# Mutating a minibinder against a NifU-like protein

The binder covers a varied surface of the NifU-like protein, where an exposed pair of helical phenylalanines lies among a tryptophan-bearing loop, a short stretch of strands and a helix carrying lysines. All structures and binding effects described here come from computation, and none has been measured in the laboratory.

Target sequence: MSKDDIKEDRLDGWIYSKIVEDHFFNPRNVLLDDQKEGDFDAIGVIGSPACGDVMKVYLKIRDDIIMDFKWKTFGCASAIASTSVLSEMVVGKSIEEAYKIGARQIIEVLGGLPPKKIHCSIMGDRALRLAIDDYKERNRS

Starting binder, 63 residues: RRRRLSREEVRELVERNLGPSFAEDVLEQVDPDDPADRALLRRMVRRQGLFDREAARRVLALI

Here is the predicted structure of the unmutated complex.
Amino acid sequence: MSKDDIKEDRLDGWIYSKIVEDHFFNPRNVLLDDQKEGDFDAIGVIGSPACGDVMKVYLKIRDDIIMDFKWKTFGCASAIASTSVLSEMVVGKSIEEAYKIGARQIIEVLGGLPPKKIHCSIMGDRALRLAIDDYKERNRS
Amino acid sequence: RRRRLSREEVRELVERNLGPSFAEDVLEQVDPDDPADRALLRRMVRRQGLFDREAARRVLALI
Repeated sequence: MSKDDIKEDRLDGWIYSKIVEDHFFNPRNVLLDDQKEGDFDAIGVIGSPACGDVMKVYLKIRDDIIMDFKWKTFGCASAIASTSVLSEMVVGKSIEEAYKIGARQIIEVLGGLPPKKIHCSIMGDRALRLAIDDYKERNRS
Repeated sequence: RRRRLSREEVRELVERNLGPSFAEDVLEQVDPDDPADRALLRRMVRRQGLFDREAARRVLALI
């Protein structure tokens, strides 16, 4: 049985774009169960465990180029989809290029987000910057 | 009988196991009393198993 509402614009249903839907249900580069923090060159963590919104980003870096981006989170669909998109945006980029990526660029690739989700749900870019900071700290000498 | 959880029970179950942001997101998109939306609910919860398999399994067992 389906809903009796106006189905064409999904007023009562799925509130996200098709791009968000794809990245939520088929997230790219999610950290695998058999991968450990020691397998990566840098780690960034943002958020609070108390509210359940924790984002972790794990990088493999060679010659200042991001070779692999893995992540995990306990966020909403927009947090998950935005980080999935970010992972694809940054693999192959230098850490300097990746550091500049912010929420606006991510939202553009997602085809937009509901206004309520813009301010609180995008954590991956901040976690990425923290991971790059961690990499630079580890390699200062 | 109470074989199917109410909307508030779904909110509490999802929030406790998978976090408040995800629970709010689910309830914005899913009416647990609508059979067609139960499939969407299960797919959303199952997907979170990539991040916490046991938490997702606990929720799936009750919805």

Each round mutates the parent sequence, meaning the best design so far, and is compared with it. Mutated residues always belong to the binder.

## Round 1: arginine 43 to valine, phenylalanine 51 to lysine

In helix 3, Arg43 rests against target Phe25, and Phe51 nestles among target Val30, Trp71, Lys72, Thr73 and Ile80. Judged against the parent sequence, the pair confers greatly diminished predicted binding. No reliable bound arrangement emerges. A charge in this largely nonpolar pocket is a plausible cause, though the mutations cannot be separated.

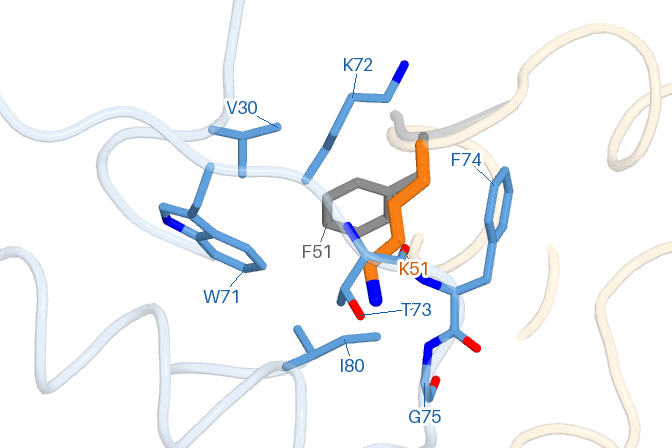
Phenylalanine 51 to lysine, overlaid on the parent's pose near target Val30, Trp71 and Ile80, with the old side chain gray, the new one orange and target residues blue. Throughout, dashed lines are the polar contacts of just the one model drawn; the text counts only contacts that most of the models share.

## Round 2: methionine 44 to leucine

Met44, in helix 3, lies against target Trp14, Phe24 and Phe25. The expectation is that leucine weakens binding. Its placement is uncertain, but a branched side chain may fit between these rings less well than flexible methionine.

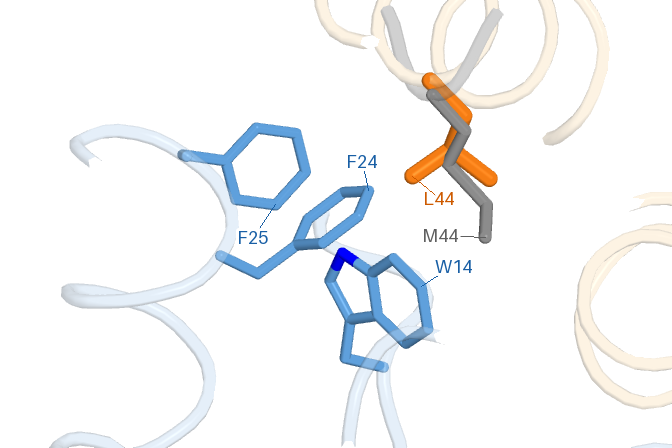
Methionine 44 to leucine, with target Trp14, Phe24 and Phe25.

## Round 3: serine 21 to tyrosine, phenylalanine 22 to leucine

In helix 2, Ser21 hydrogen-bonds to target Asp53 and Phe22 touches target Phe24. Predicted affinity after these mutations is reduced. The complex is not modelled with confidence; crowding by tyrosine or lost aromatic packing could be responsible.

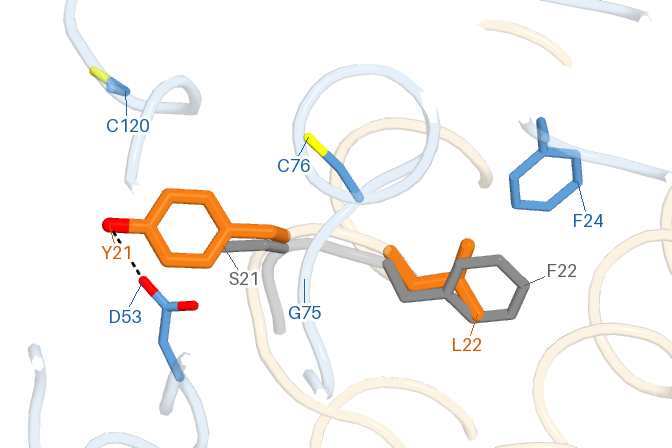
Serine 21 to tyrosine and phenylalanine 22 to leucine, with target Phe24 and Asp53.

## Round 4: phenylalanine 51 to glutamate

Phe51 fills the pocket bordered by target Val30, Trp71 and Ile80. For glutamate, the computed call is much weaker binding than the parent's, and no dependable docking results. This mutation stands alone and, together with the lysine variant, suggests that the pocket favors a hydrophobic ring over either charge.

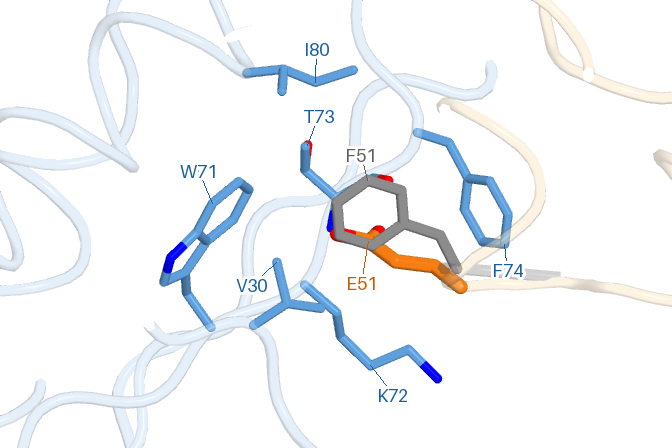
Phenylalanine 51 to glutamate, overlaid on the parent's pose near target Val30, Trp71 and Ile80.

## Round 5: serine 21 to threonine, arginine 43 to histidine

Ser21 bonds to target Asp53, while Arg43 leans on target Phe25. Following both mutations, the binder is predicted to bind more weakly. Its position on the target is unresolved. Threonine adds branching and histidine shortens the reach, and either might disturb the fit.

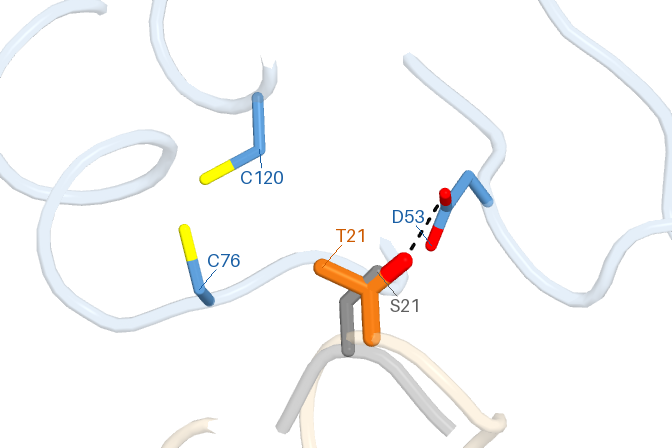
Serine 21 to threonine, with target Asp53, Cys76 and Cys120.

## Round 6: arginine 47 to leucine

Arg47, in helix 3, lies across target Phe24, Phe25 and Pro27. Against the parent sequence, leucine confers essentially no change in predicted binding. It touches the same residues, suggesting that arginine's hydrocarbon stem matters more here than its charge. The parent keeps Arg47.

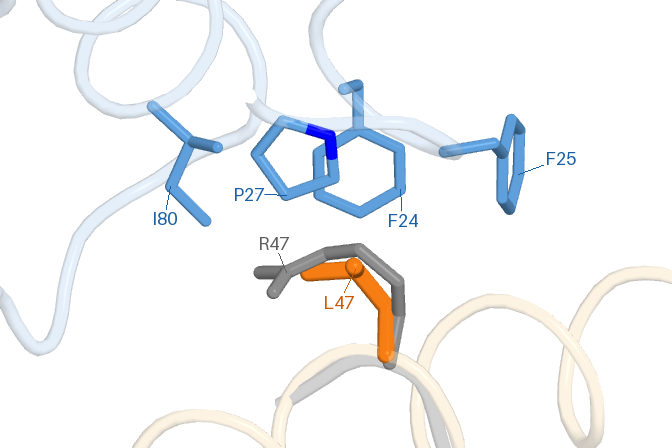
Arginine 47 to leucine, with target Phe24, Phe25 and Pro27.

## Round 7: alanine 36 to glutamate

Ala36, in helix 3, has no lasting contact with the target. Glutamate is expected to leave binding about unchanged. It finds no partner either, and although binder Asp37 gains a salt bridge to target Arg10, the mutation is not retained.

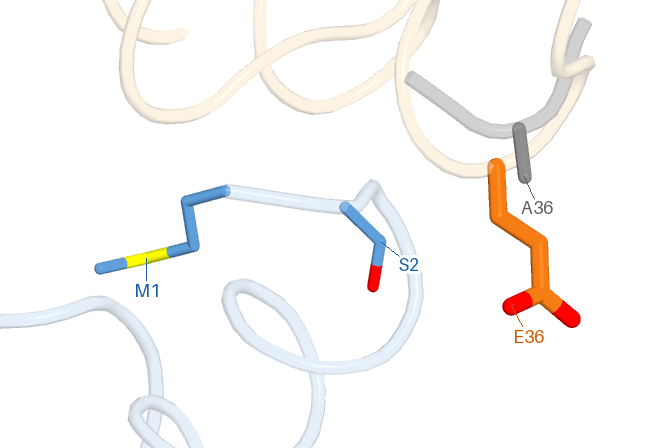
Alanine 36 to glutamate, with target Met1 and Ser2.

## Round 8: alanine 36 to arginine

The same unengaged alanine now takes a positive charge. Modelled affinity is about unchanged, and the parent stands. Arginine also forms no persistent contact, so the position probably faces enough solvent to accept either charge.

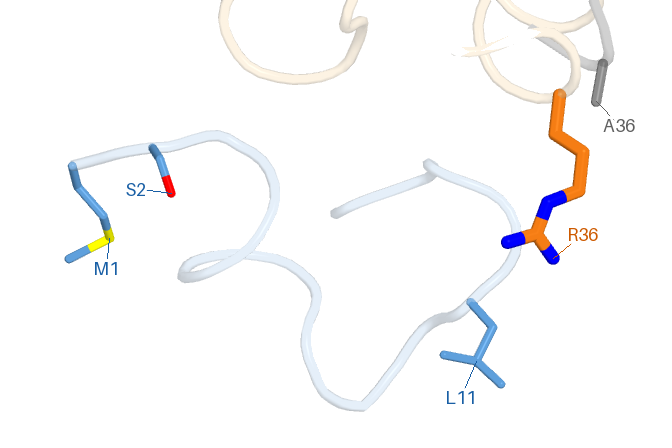
Alanine 36 to arginine, with target Met1, Ser2 and Leu11.

## Round 9: aspartate 25 to glutamate, arginine 43 to histidine

Asp25, in helix 2, hydrogen-bonds to target Tyr16 and the Ala77 backbone, packs against Tyr16 and Cys76, and pairs with Lys117. Arg43 meets target Phe25. The prediction for the double mutant is weakened binding, with no trustworthy geometry. Lengthening the acid could strain its network, but histidine may also contribute.

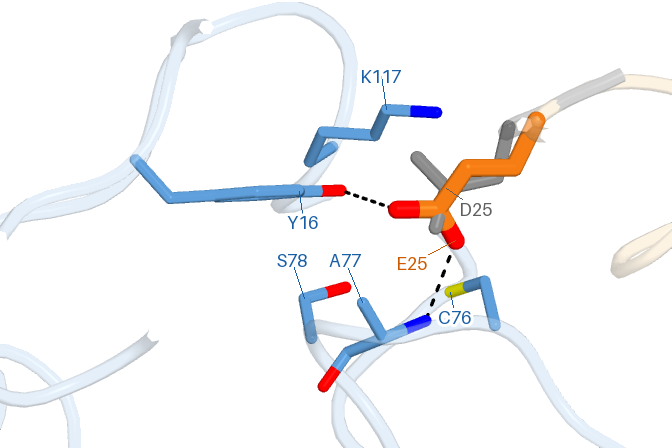
Aspartate 25 to glutamate, with target Tyr16, Cys76, Ala77 and Lys117.

## Round 10: glutamate 28 to aspartate, leucine 50 to methionine

Glu28, in helix 2, forms a salt bridge with target Lys117, and Leu50, in helix 3, touches target Pro27. With both mutations, the binder is predicted to bind more strongly and becomes the parent sequence. Asp28 pairs with target Lys116 as well as Lys117, while Met50 reaches target Val30 alongside Pro27. Better charge pairing, broader nonpolar packing or both could explain the gain.

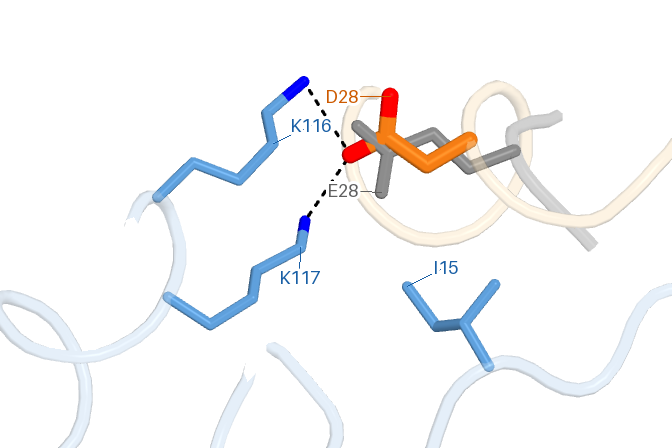
Glutamate 28 to aspartate, with target Ile15, Lys116 and Lys117.

## Round 11: leucine 62 to glutamate

Leu62 sits in helix 4, without steady target contact. Relative to the parent, glutamate confers diminished predicted binding. It does not engage the target either, so contacts offer no explanation; the leucine may support the binder's own fold.

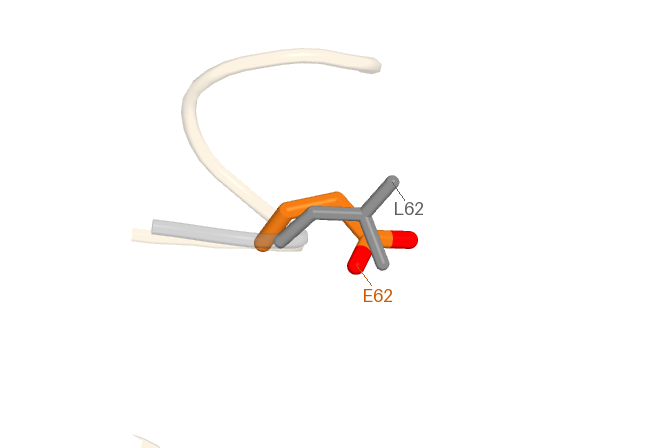
Leucine 62 to glutamate, with no target residue near enough to draw.

## Round 12: glutamine 29 to asparagine

Gln29, in helix 2, lies along target Trp14, Ile15 and Tyr16 and hydrogen-bonds to the Ile15 backbone. The expectation is that asparagine strengthens binding, and it is carried forward. It keeps that bond and the packing against Trp14 and Ile15. The shorter amide perhaps holds the bond with less flexibility, though no added contact accounts for the gain.

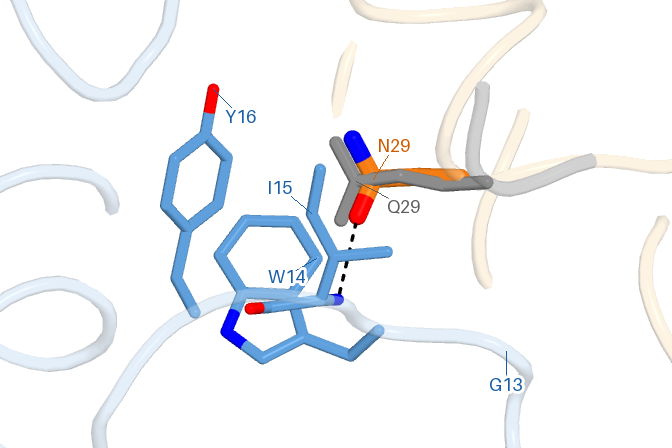
Glutamine 29 to asparagine, with target Trp14, Ile15 and Tyr16.

## Round 13: valine 30 to alanine

The binder's Val30 lies in a loop and has no sustained target contact. Predicted affinity after the mutation is greatly improved, and alanine enters the parent sequence. Ala30 also stays off the target, but binder Ala36 now touches target Leu11 and binder Asp37 bonds to the target's Gly13 backbone. The smaller residue may let helix 3 settle against this target loop, even though binder Arg43 comes near the like-charged target Arg10.

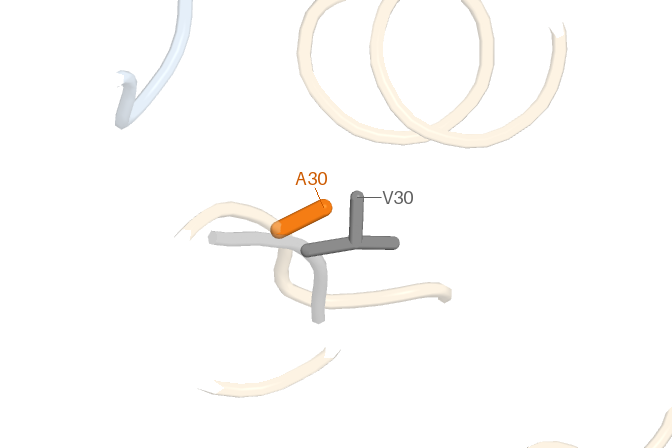
Valine 30 to alanine, with no target residue near enough to draw.

## Round 14: aspartate 25 to glutamate

Asp25 links target Tyr16, Cys76, Ala77 and Lys117. For glutamate alone, the computed call is much weaker binding. It keeps the Tyr16 bond and the salt bridge but loses the Ala77 backbone bond. Binder Phe22, Asn29 and Asp37 also lose contacts, suggesting that the extra methylene displaces the binder.

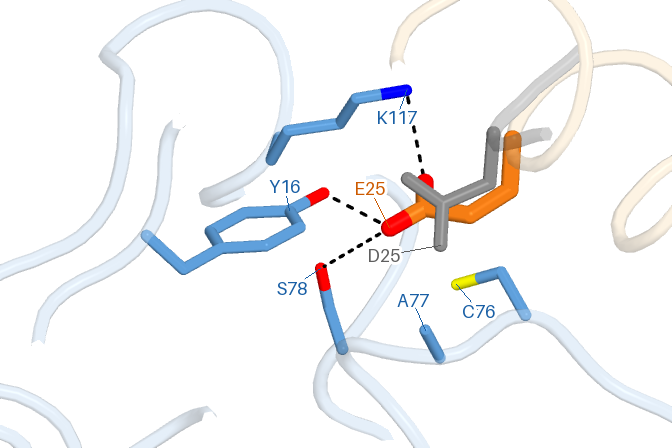
Aspartate 25 to glutamate, with target Tyr16, Ala77 and Lys117.

## Round 15: aspartate 25 to glutamine, alanine 36 to asparagine

Asp25 holds its polar network, and Ala36 now rests on target Leu11 and Asp12. Following these mutations, the binder is predicted to bind far more weakly. Gln25 touches only target Ser78, and Asn36 disengages. Binder Glu24 picks up target Lys117, but the bonds from Ser21 to target Asp53 and Asp28 to target Lys116 disappear. Losing the short acid is a likely cause, though asparagine may share responsibility.

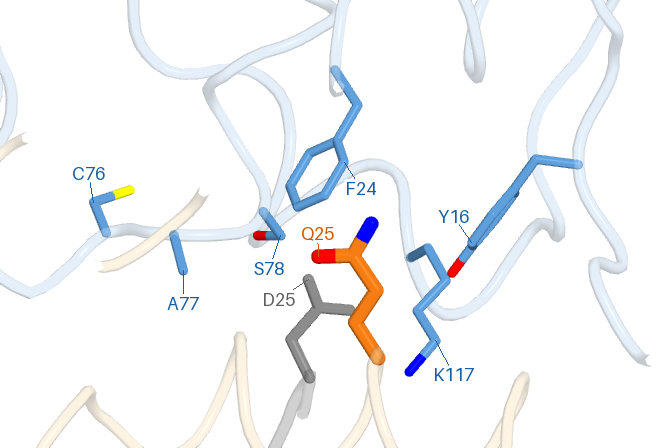
Aspartate 25 to glutamine, with target Tyr16, Ser78 and Lys117.

## Round 16: glutamine 48 to valine

Gln48, in helix 3, hydrogen-bonds to the backbone of target Gly75. Judged against the parent, valine confers sharply diminished predicted binding. It touches target Phe24 but cannot make the bond, and binder Phe22, Asp28 and Ala36 lose packing. The amide probably helps position the whole helix.

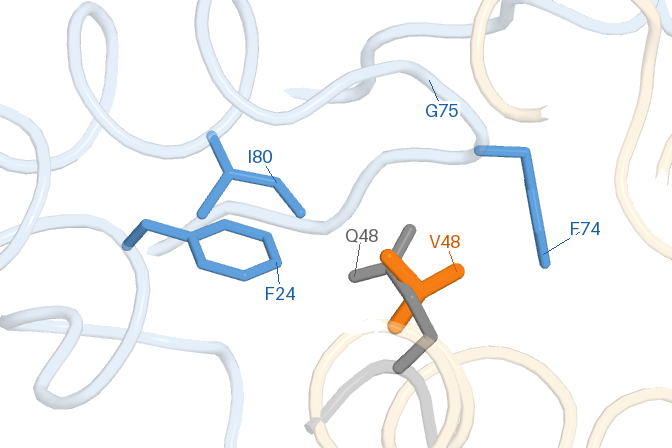
Glutamine 48 to valine, with target Phe24, Phe74 and Gly75.

## Round 17: serine 21 to threonine, methionine 44 to tyrosine

Ser21 bonds to target Asp53, and Met44 fits among target Trp14, Phe24 and Phe25. Together, the mutations are expected to weaken binding greatly. Thr21 preserves its bond and adds packing against target Asp53 and Cys76, whereas Tyr44 loses Phe25. Binder Phe22, Ala36 and Asp37 also shed contacts. The rigid ring may wedge the surfaces apart, but its effect is not isolated.

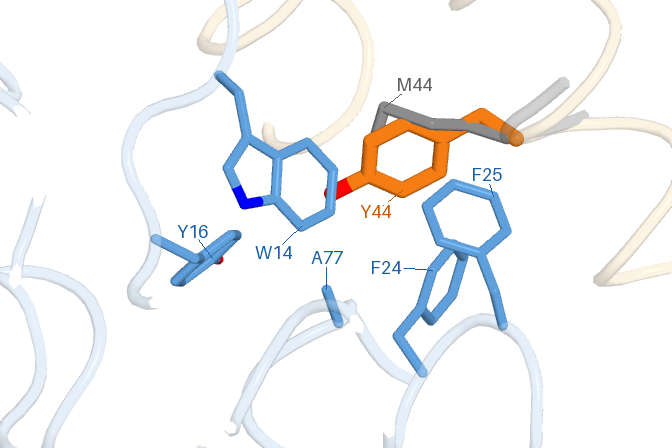
Methionine 44 to tyrosine, with target Trp14, Phe24 and Phe25.

## Round 18: methionine 50 to tyrosine

Met50 spans target Pro27 and Val30. Modelled affinity with tyrosine is greatly reduced. The ring keeps only Pro27, while binder Asp28 loses packing on target Lys117 and Asp37 its bond to target Gly13. This patch seems to suit a slimmer aliphatic chain.

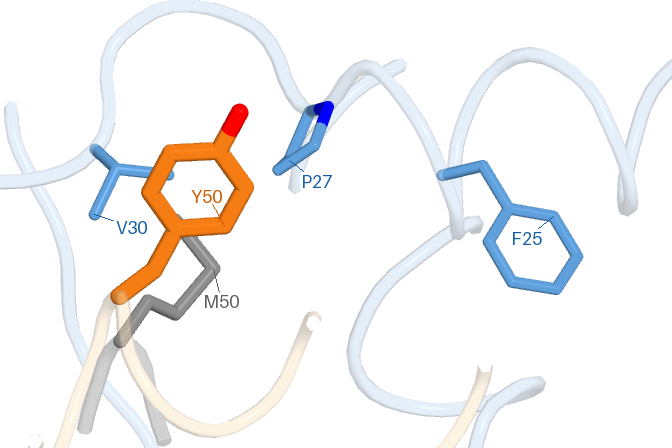
Methionine 50 to tyrosine, with target Pro27 and Val30.

## Round 19: alanine 36 to arginine

In the present parent, Ala36 touches target Leu11 and Asp12. The prediction for arginine is roughly unchanged binding, so alanine stays. Arg36 retains only Leu11, while binder Arg43 no longer sits near target Arg10. These small changes may offset each other.

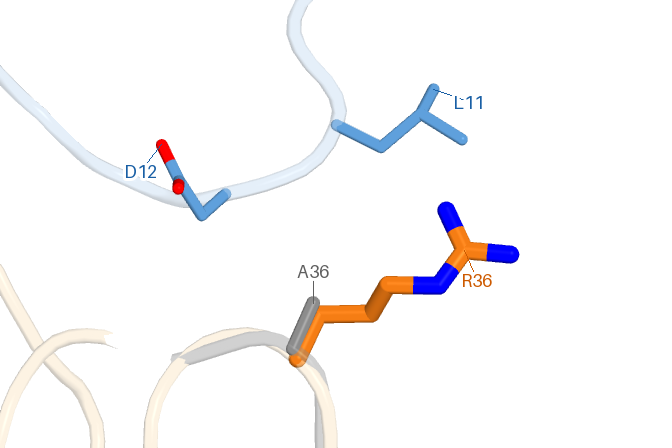
Alanine 36 to arginine, with target Leu11 and Asp12.

## The final design and what the target favors

The best design comes from round 13 and carries glutamate 28 to aspartate, glutamine 29 to asparagine, valine 30 to alanine and leucine 50 to methionine. Its interface is confidently modelled, and its predicted binding far exceeds that of the starting binder.

Final sequence: RRRRLSREEVRELVERNLGPSFAEDVLDNADPDDPADRALLRRMVRRQGMFDREAARRVLALI

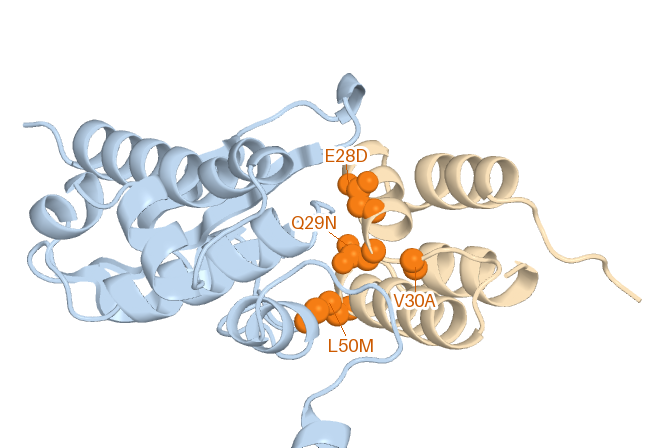
The final complex, with the target pale blue, the binder pale orange and side chains that differ from the start as orange spheres.

On helix 3, the predictions favor phenylalanine at 51 in the pocket by target Trp71 and Ile80, methionine at 44 among the target's aromatic rings, and flexible methionine at 50 over target Pro27 and Val30. Gln48 supplies a bond to the target backbone, and position 47 accepts arginine or leucine. Ser21, Phe22 and Arg43 seem worth keeping, although they are only ever mutated in combination.

On helix 2, the predictions favor short polar side chains: aspartate at 25 between target Tyr16, Ala77 and Lys117, asparagine at 29 against the target's Ile15 backbone and, less certainly, aspartate at 28 by the target lysines. Alanine is preferred at binder position 30, while 36 tolerates charge. The predictions argue against charge at 51 or an acid at 62, a longer side chain at 25, valine at 48, leucine at 44, and tyrosine at 50 or probably 44.